Target, large ribosomal subunit protein eL31 from jawed vertebrates (Gnathostomata): MAPTKKGGEKKKGRSAINEVVTREYTINVHKRIHGVGFKRRAPRALKEIRKFAMKEMGTPDVRIDTRLNKAVWAKGIRNVPYRIRVRLSRKRNEDEDSPNKLYTLVTYVPVTTFKGLQTVNVDEN

Starting binder, a nanobody (VHH) of 114 residues: QVQLQESGGGLVQAGGSLRLSCAASGSIYSIDFMGWYRQAPGKQREFVAISVLDNTDYAGSVKGRFTISRDNAKNTVYLQMNSLEPEDTAVYYCNVDTGRRDYWGQGTQVTVSA

In silico complex, binder last:
């Protein structure tokens, strides 16, 4: 995949942009677990969501919010959502003794439709 | 690196109980994806139980008899095994999936006599 740059988002005066970022994604869970055994799809889906977050945010420390876990397991271990909307937040680690300065929090974004949803940057509150 | 230490195995008569422990140490970000597997002589390693955050699942052959639980403060996962049967005889392995790689313990022997 070619590197994607959002126009003028790479300005020198924004020292924290490349380290702290939040983006919303729609993850095609169905595609990512294709060919996996049909018995334990929910754990596999969460592993694939974690892998997605590691790749997109470049952090080995990925933390899955409890509400996302519940959403994936909502219809049992075999009946996972076809798609799921998530928010990936790369944040500074508060523990100064951690070997990694950054981690990624993956949170659940409840939606009623996936139509028109694109990957977007989200400002932190 | 991550190190896993299983304990709690042993010899027990059918109908008995054992509690296995798996303590994780080293460079661990979390124990959110931990599980138990077992391997009987001459057989392939098989799934027993998994804990993913606050959700669990079990192999059909142990459901209702085995319970997985966690103590996040101690980075330890447990497997309570009740109503043991001779068919449960195996080496039991703890597994942690950190996202970058799987880590496995060296195993603890469980032997259930008739």
């Amino acid at each position: 995949m070619a590197p994607t740059k959002k126009g003028g988002e790479k300005k020198k005066g924004r020292s924290a942009i490349n380290e702290v970022v939040t983006r919303e994604y729609t993850i095609n869970v169905h595609k990512r677990i294709h060919g996996v055994g049909f018995k334990r799809r929910a754990p596999r889906a969460l592993k694939e969501i974690r892998k997605f977050a590691m790749k997109e945010m470049g952090t080995p420390d990925v933390r899955i919010d409890t509400r996302l876990n519940k959403a994936v397991w909502a219809k049992g271990i075999r009946n996972v959502p076809y798609r799921i909307r998530v928010r990936l937040s790369r944040k500074r680690n508060e523990d100064e003794d951690s070997p990694n300065k950054l981690y990624t929090l993956v949170t659940y974004v409840p939606v009623t439709t996936f139509k028109g949803l694109q990957t977007v940057n989200v400002d932190e509150n | 690196q991550v190190q896993l230490q299983e304990s709690g195995g042993g010899l027990v008569q059918a109908g008995g109980s054992l509690r296995l422990s798996c303590a994780a140490s080293g460079s661990i970000y979390s124990i959110d994806f931990m599980g138990w597997y077992r391997q009987a002589p001459g057989k392939q390693r098989e799934f027993v139980a998994i804990s993913v955050l606050d959700n669990t699942d079990y192999a059909g052959s142990v459901k209702g008899r085995f319970t997985i639980s966690r103590d996040n403060a101690k980075n330890t996962v447990y497997l309570q095994m009740n109503s043991l049967e001779p068919e449960d005889t195996a080496v039991y392995y703890c597994n942690v999936d950190t996202g970058r790689r799987d880590y496995w313990g060296q195993g603890t022997q469980v032997t259930v006599s008739a």

The site on the target runs along helical stretches, one carrying Pro43, Leu46, Lys47, Arg50 and Met54 and another Asn69, Lys70 and Trp73, with strand residues Asp61 and Ile64 alongside. It mixes hydrophobic side chains with positively charged ones. Residues are numbered sequentially along each chain, not by an antibody scheme. All structures and binding effects described here are computed predictions, not measurements.

Each variant makes one substitution in the baseline, the best design up to that point. The starting binder is the first baseline.

The first variant changes Thr98 to Ala in CDR3, where the threonine only grazes target Arg50. Applied to this binder, the substitution is predicted to benefit binding, and it is carried into the baseline. The alanine lightly touches target Arg50 and Met54, while binder Tyr29 loses its hydrogen bond to target Asn100 and binder Arg100 eases off Met54. These contacts do not explain the gain, though a small, unbranched residue may let the loop settle more easily.

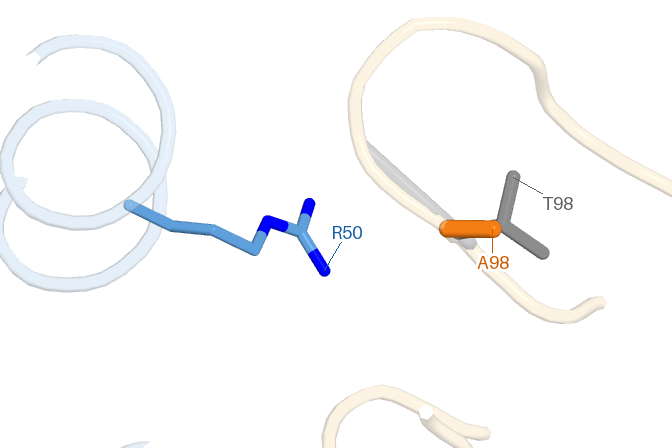
Thr98 to Ala beside target Arg50, with the old side chain in gray, the new one in orange and the target in blue. Only one of the repeated predictions is pictured each time, with dashes for its possible hydrogen bonds; the discussion ignores those that don't recur across predictions.

Asp32 to Phe replaces a CDR1 residue that brushes target Val62, Arg63 and Ile64. The variant is predicted to bind more loosely than the baseline and is dropped. The ring does rest against target Leu46 and Ile64, so added hydrophobic contact is not enough. It may crowd the neighboring binder Phe33, which uses the same surface, or the acid may suit this basic target better.

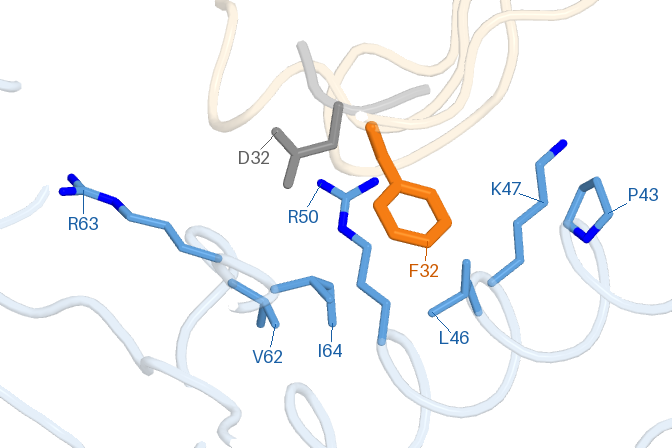
Asp32 to Phe, with target Leu46, Ile64 and nearby residues.

Arg100 to Lys alters a CDR3 side chain that now has only marginal contact with target Met54. The substitution gives a predicted affinity that is conserved, and the baseline stays as it is. The lysine finds no lasting partner, which suggests that the arginine's light touch contributes little.

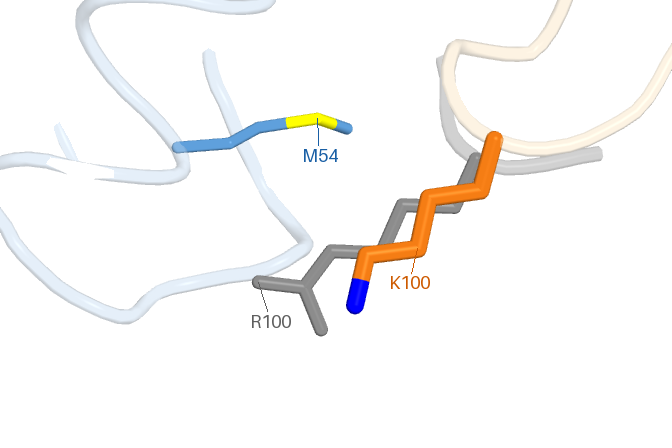
Arg100 to Lys, with target Met54.

In CDR2, Leu53 to Phe enlarges a side chain that lies against target Ile64 and Asn69. Computationally, this variant binds less favorably than the baseline, so leucine stays. The ring keeps the same partners, and binder Asn55 gains a hydrogen bond to target Asn69 while binder Arg100 settles on target Met54. However, the backbone of binder Val52 loses its hydrogen bond to Asn69, so the bulkier residue probably nudges CDR2 out of position.

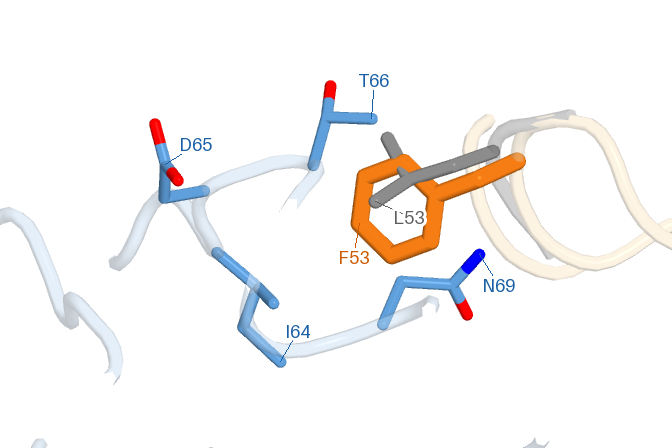
Leu53 to Phe, with target Ile64, Asp65, Thr66 and Asn69.

Val52 to Ser changes the adjacent residue, which sits against target Pro43 and Trp73 and makes that backbone bond to Asn69. Introducing serine sharply lowers the predicted affinity, and the variant is discarded. No reliable bound arrangement emerges. A small polar side chain presumably cannot fill the hydrophobic space between the proline and tryptophan rings.

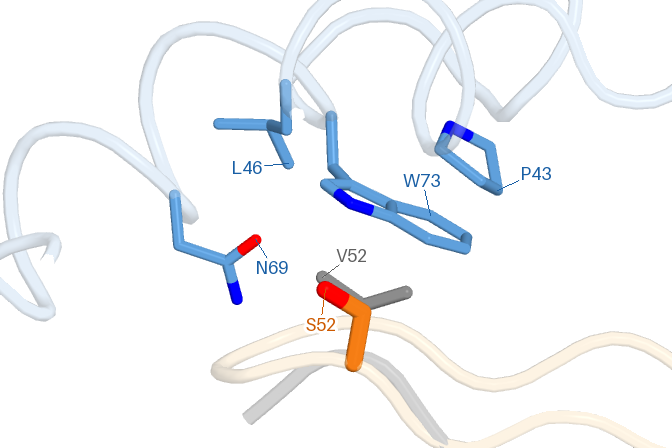
Val52 to Ser laid onto the baseline pose, with target Pro43, Leu46, Asn69 and Trp73.

Thr56 to Ser trims a CDR2 residue that skims target Trp73. The substitution is predicted to be neutral for binding and is not kept. Serine makes the same faint contact, so the threonine methyl group appears to do little at the interface.

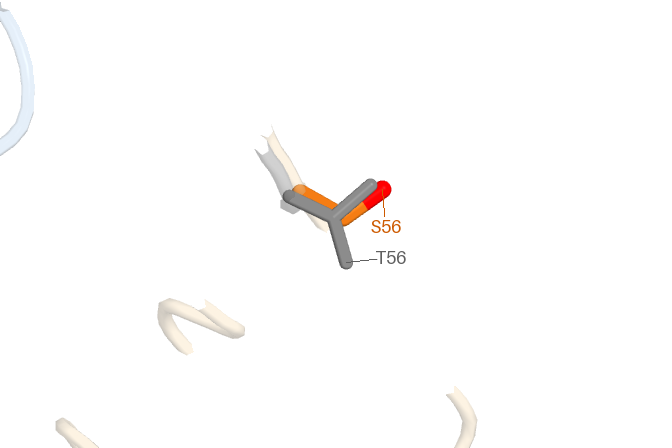
Thr56 to Ser, with no target residue close enough to be drawn.

Gly99 to Asn adds a side chain where CDR3 lightly touches target Arg50 and Met54. Predicted binding is far looser than for the baseline, which keeps its glycine. The variant cannot be placed on the target with confidence. The loop may pass too close to the target helix to leave room for a polar group of this size.

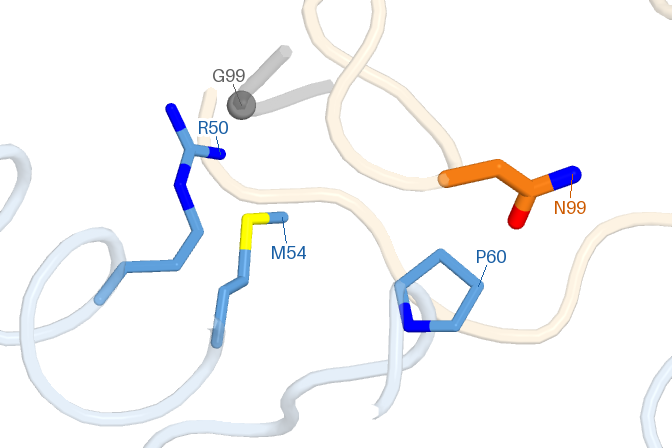
Gly99 to Asn laid onto the baseline pose, with target Arg50, Met54 and Pro60.

Gly99 to Glu puts an acid at the same spot beside target Arg50 and Met54. The resulting affinity is predicted to be severely compromised, and this variant is also dropped. Again there is no dependable pose. An opposite charge near Arg50 looks attractive, but it probably cannot help if the side chain does not fit.

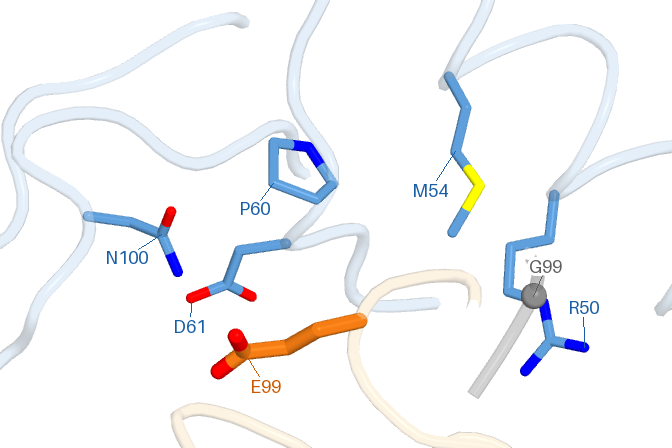
Gly99 to Glu laid onto the baseline pose, with target Arg50, Met54, Pro60, Asp61 and Asn100.

Ser27 to Ala removes a hydroxyl from CDR1, at a residue that just reaches target Pro99. Computationally, the variant binds comparably to the baseline, which is unchanged. The alanine has no persistent contact with the target, consistent with a position on the rim of the interface.

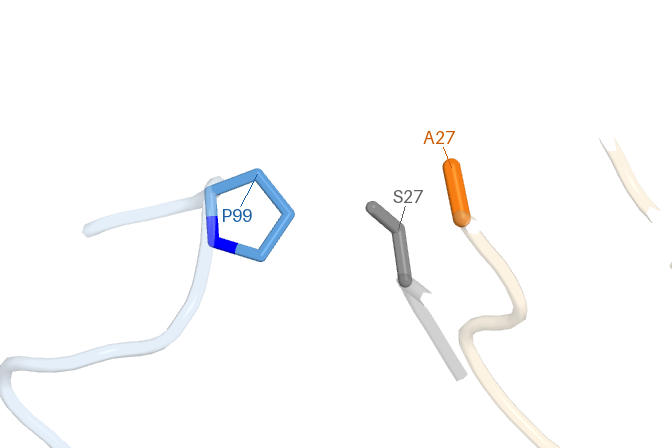
Ser27 to Ala, with target Pro99.

Tyr29 to Val takes away a CDR1 ring that lies on target Pro60 and Asp61. The binder keeps its predicted affinity, and the substitution is not adopted. Valine holds on to Asp61 but no longer covers Pro60, so the ring's wider reach seems dispensable.

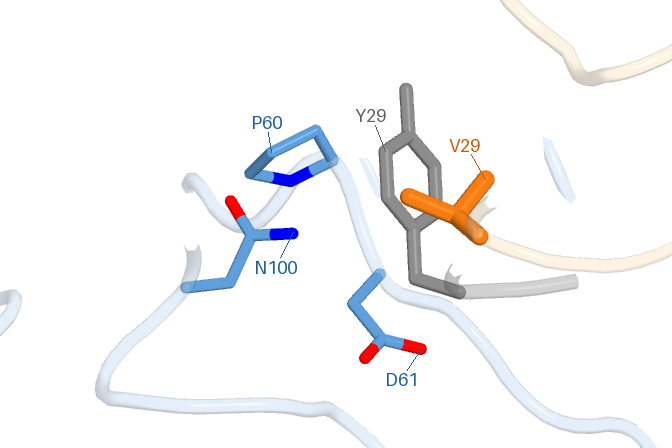
Tyr29 to Val, with target Pro60, Asp61 and Asn100.

Gly99 to Ala returns to the CDR3 glycine that grazes target Arg50 and Met54. This substitution is predicted to be neutral for binding, and glycine is retained. Alanine fits against both target residues, and binder Arg100 also closes on Met54, without a net benefit. Set beside Asn and Glu, this suggests that position 99 has room for a methyl group but not for a larger polar side chain.

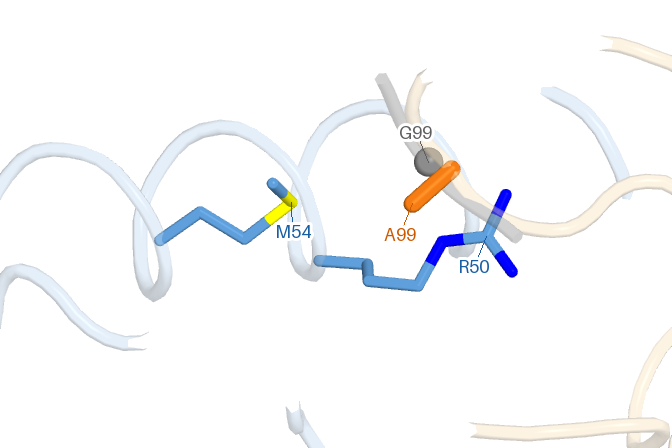
Gly99 to Ala, with target Arg50 and Met54.

Ser27 to Thr adds a methyl group to the serine that brushes target Pro99. In predicted binding the variant is probably indistinguishable from the baseline, and it is set aside. Threonine touches Pro99 just as lightly. With Ser, Ala and Thr all alike, the position appears indifferent among small residues.

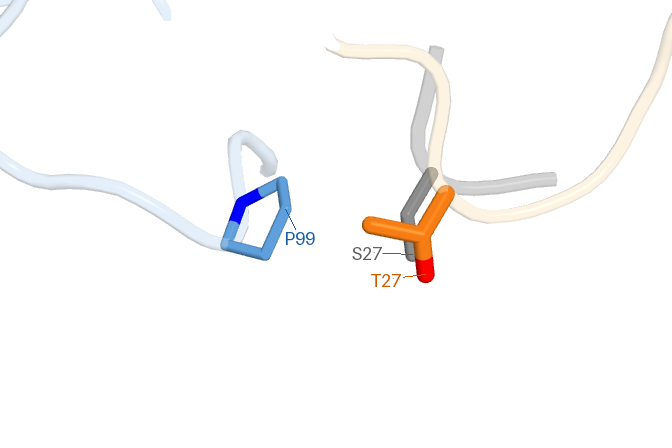
Ser27 to Thr, with target Pro99.

Tyr29 to Phe removes only the hydroxyl from the ring resting on target Pro60 and Asp61. Predicted affinity is conserved, and tyrosine stays. Phenylalanine keeps those contacts and also meets target Asn100. Together with the valine variant, this implies that neither the hydroxyl nor the ring is essential.

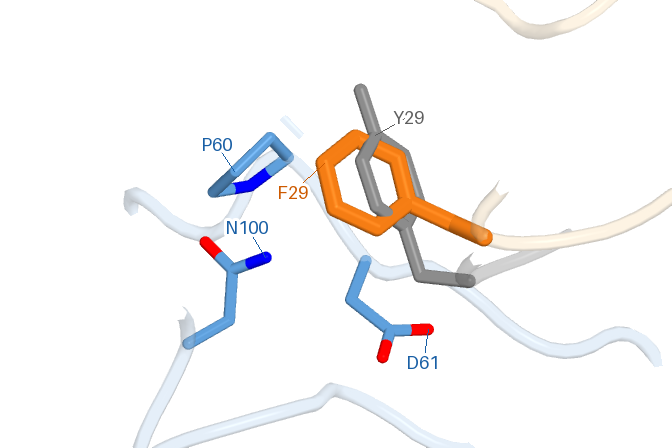
Tyr29 to Phe, with target Pro60, Asp61 and Asn100.

Phe33 to Glu replaces a CDR1 ring nestled among target Leu46, Lys47, Arg50 and Ile64. Computationally, the variant binds far less favorably than the baseline and is rejected. It yields no trustworthy complex. Although Lys47 and Arg50 are basic, the ring probably uses their hydrocarbon stems, which join Leu46 and Ile64 in a nonpolar patch poorly suited to a carboxylate.

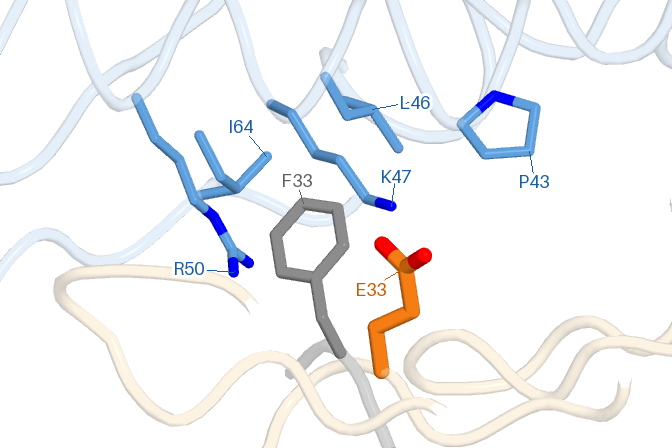
Phe33 to Glu, with target Pro43, Leu46, Lys47, Arg50 and Ile64.

Asp97 to Glu lengthens a CDR3 acid that rests against target Lys47, forms salt bridges with Lys47 and Arg50, and has a backbone hydrogen bond with Arg50. Introducing glutamate greatly lowers the predicted affinity, so aspartate remains. The bound position becomes uncertain. Since the charge is the same, the likely cause is geometry: an extra methylene may carry the carboxylate past the point where it can engage both partners.

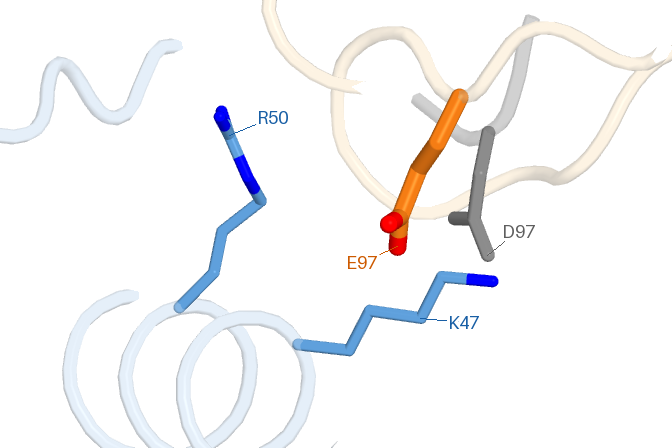
Asp97 to Glu, with target Lys47 and Arg50.

Asn55 to Lys changes a CDR2 residue that leans on target Trp73. The substitution is predicted to be beneficial for binding, and it joins Ala98 in the baseline. The lysine lies along both Trp73 and target Lys70. Elsewhere, binder Asp54 comes against Lys70, binder Tyr29 regains its hydrogen bond to target Asn100, and binder Phe33 trades target Arg50 for Pro43, while binder Asp97 loses its backbone bond with Arg50. A long, flexible side chain may cover the tryptophan better while keeping its charge clear of Lys70, though the wider shift in contacts could also contribute.

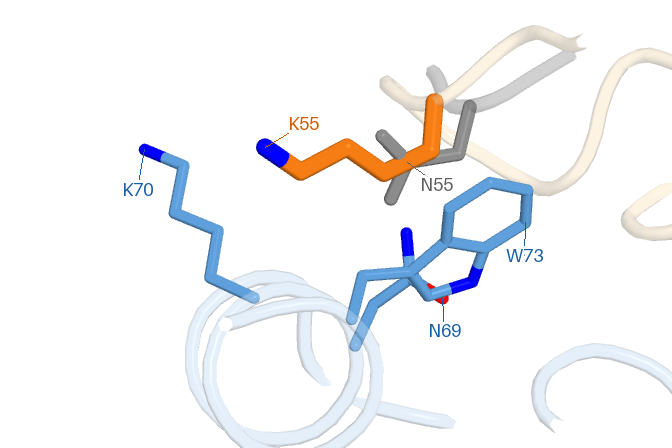
Asn55 to Lys, with target Asn69, Lys70 and Trp73.

Phe33 to Leu puts an aliphatic side chain in place of the ring, which now contacts target Pro43, Leu46, Lys47 and Ile64. Predicted binding is much looser than for the baseline, and the variant is dropped. Leucine retains only Pro43. Binder Val52 reaches target Leu46, but binder Asp54 leaves target Lys70, and target Arg50 loses both its salt bridge with binder Asp97 and its hydrogen bond with the binder Gly99 backbone. Hydrophobicity alone seems insufficient: the ring's size and shape probably hold the surrounding contacts in register.

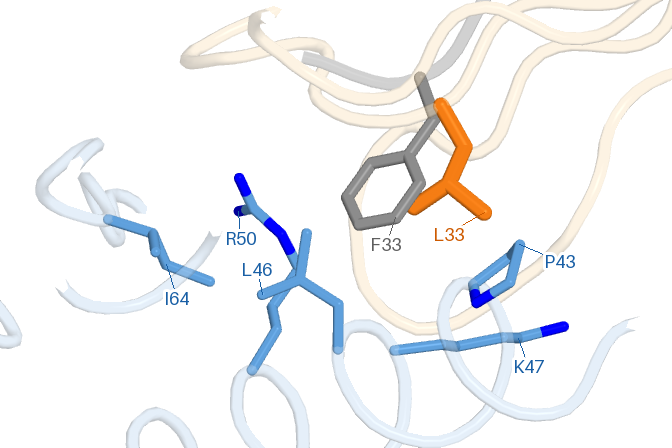
Phe33 to Leu, with target Pro43, Leu46, Lys47, Arg50 and Ile64.

Asp102 to Trp replaces a CDR3 acid that forms a salt bridge with target Lys47. The predicted affinity is badly compromised, and aspartate is kept. No convincing pose is found. Loss of the charge pair, the bulk of the indole, or both could be responsible, and this variant cannot separate them.

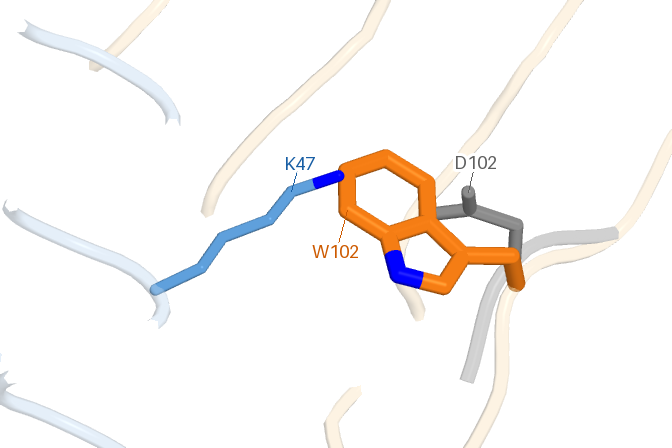
Asp102 to Trp laid onto the baseline pose, with target Lys47.

The best design overall carries Thr98 to Ala and Asn55 to Lys. It is predicted to bind far better than the starting binder, and its interface is modelled with confidence.

Final binder: QVQLQESGGGLVQAGGSLRLSCAASGSIYSIDFMGWYRQAPGKQREFVAISVLDKTDYAGSVKGRFTISRDNAKNTVYLQMNSLEPEDTAVYYCNVDAGRRDYWGQGTQVTVSA

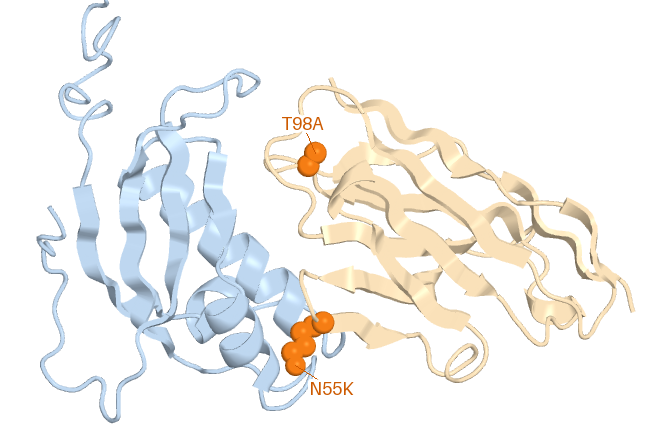
The final complex, with the target in pale blue, the binder in pale orange and the side chains that differ from the start as orange spheres.

For this target, the predictions favor a closely fitted hydrophobic center flanked by well-placed acids. Binder Phe33 supplies an aromatic ring for the patch formed by target Pro43, Leu46, Lys47 and Ile64. Binder Val52 provides a compact nonpolar side chain between target Pro43 and Trp73, and binder Leu53 suits target Ile64 and Asn69 better than a ring does. Binder Asp97 needs its short reach to pair with target Lys47 and Arg50, and Asp102 adds a further charge partner for Lys47.

In CDR2, the predictions prefer lysine to asparagine at binder position 55, along target Trp73, with binder Asp54 forming a salt bridge to target Lys70. In CDR3 they favor small residues, Ala at 98 and Gly or Ala at 99. Binder positions 27, 29, 56 and 100 tolerate the substitutions tried but gain nothing from them.

The changes they disfavor are polar or smaller side chains at binder positions 33 and 52, larger polar ones at 99, a longer acid at 97, and aromatic bulk at 32, 53 or 102. A basic target residue nearby is not in itself a reason to add an acid, because here predicted binding appears to depend on fit as much as on charge.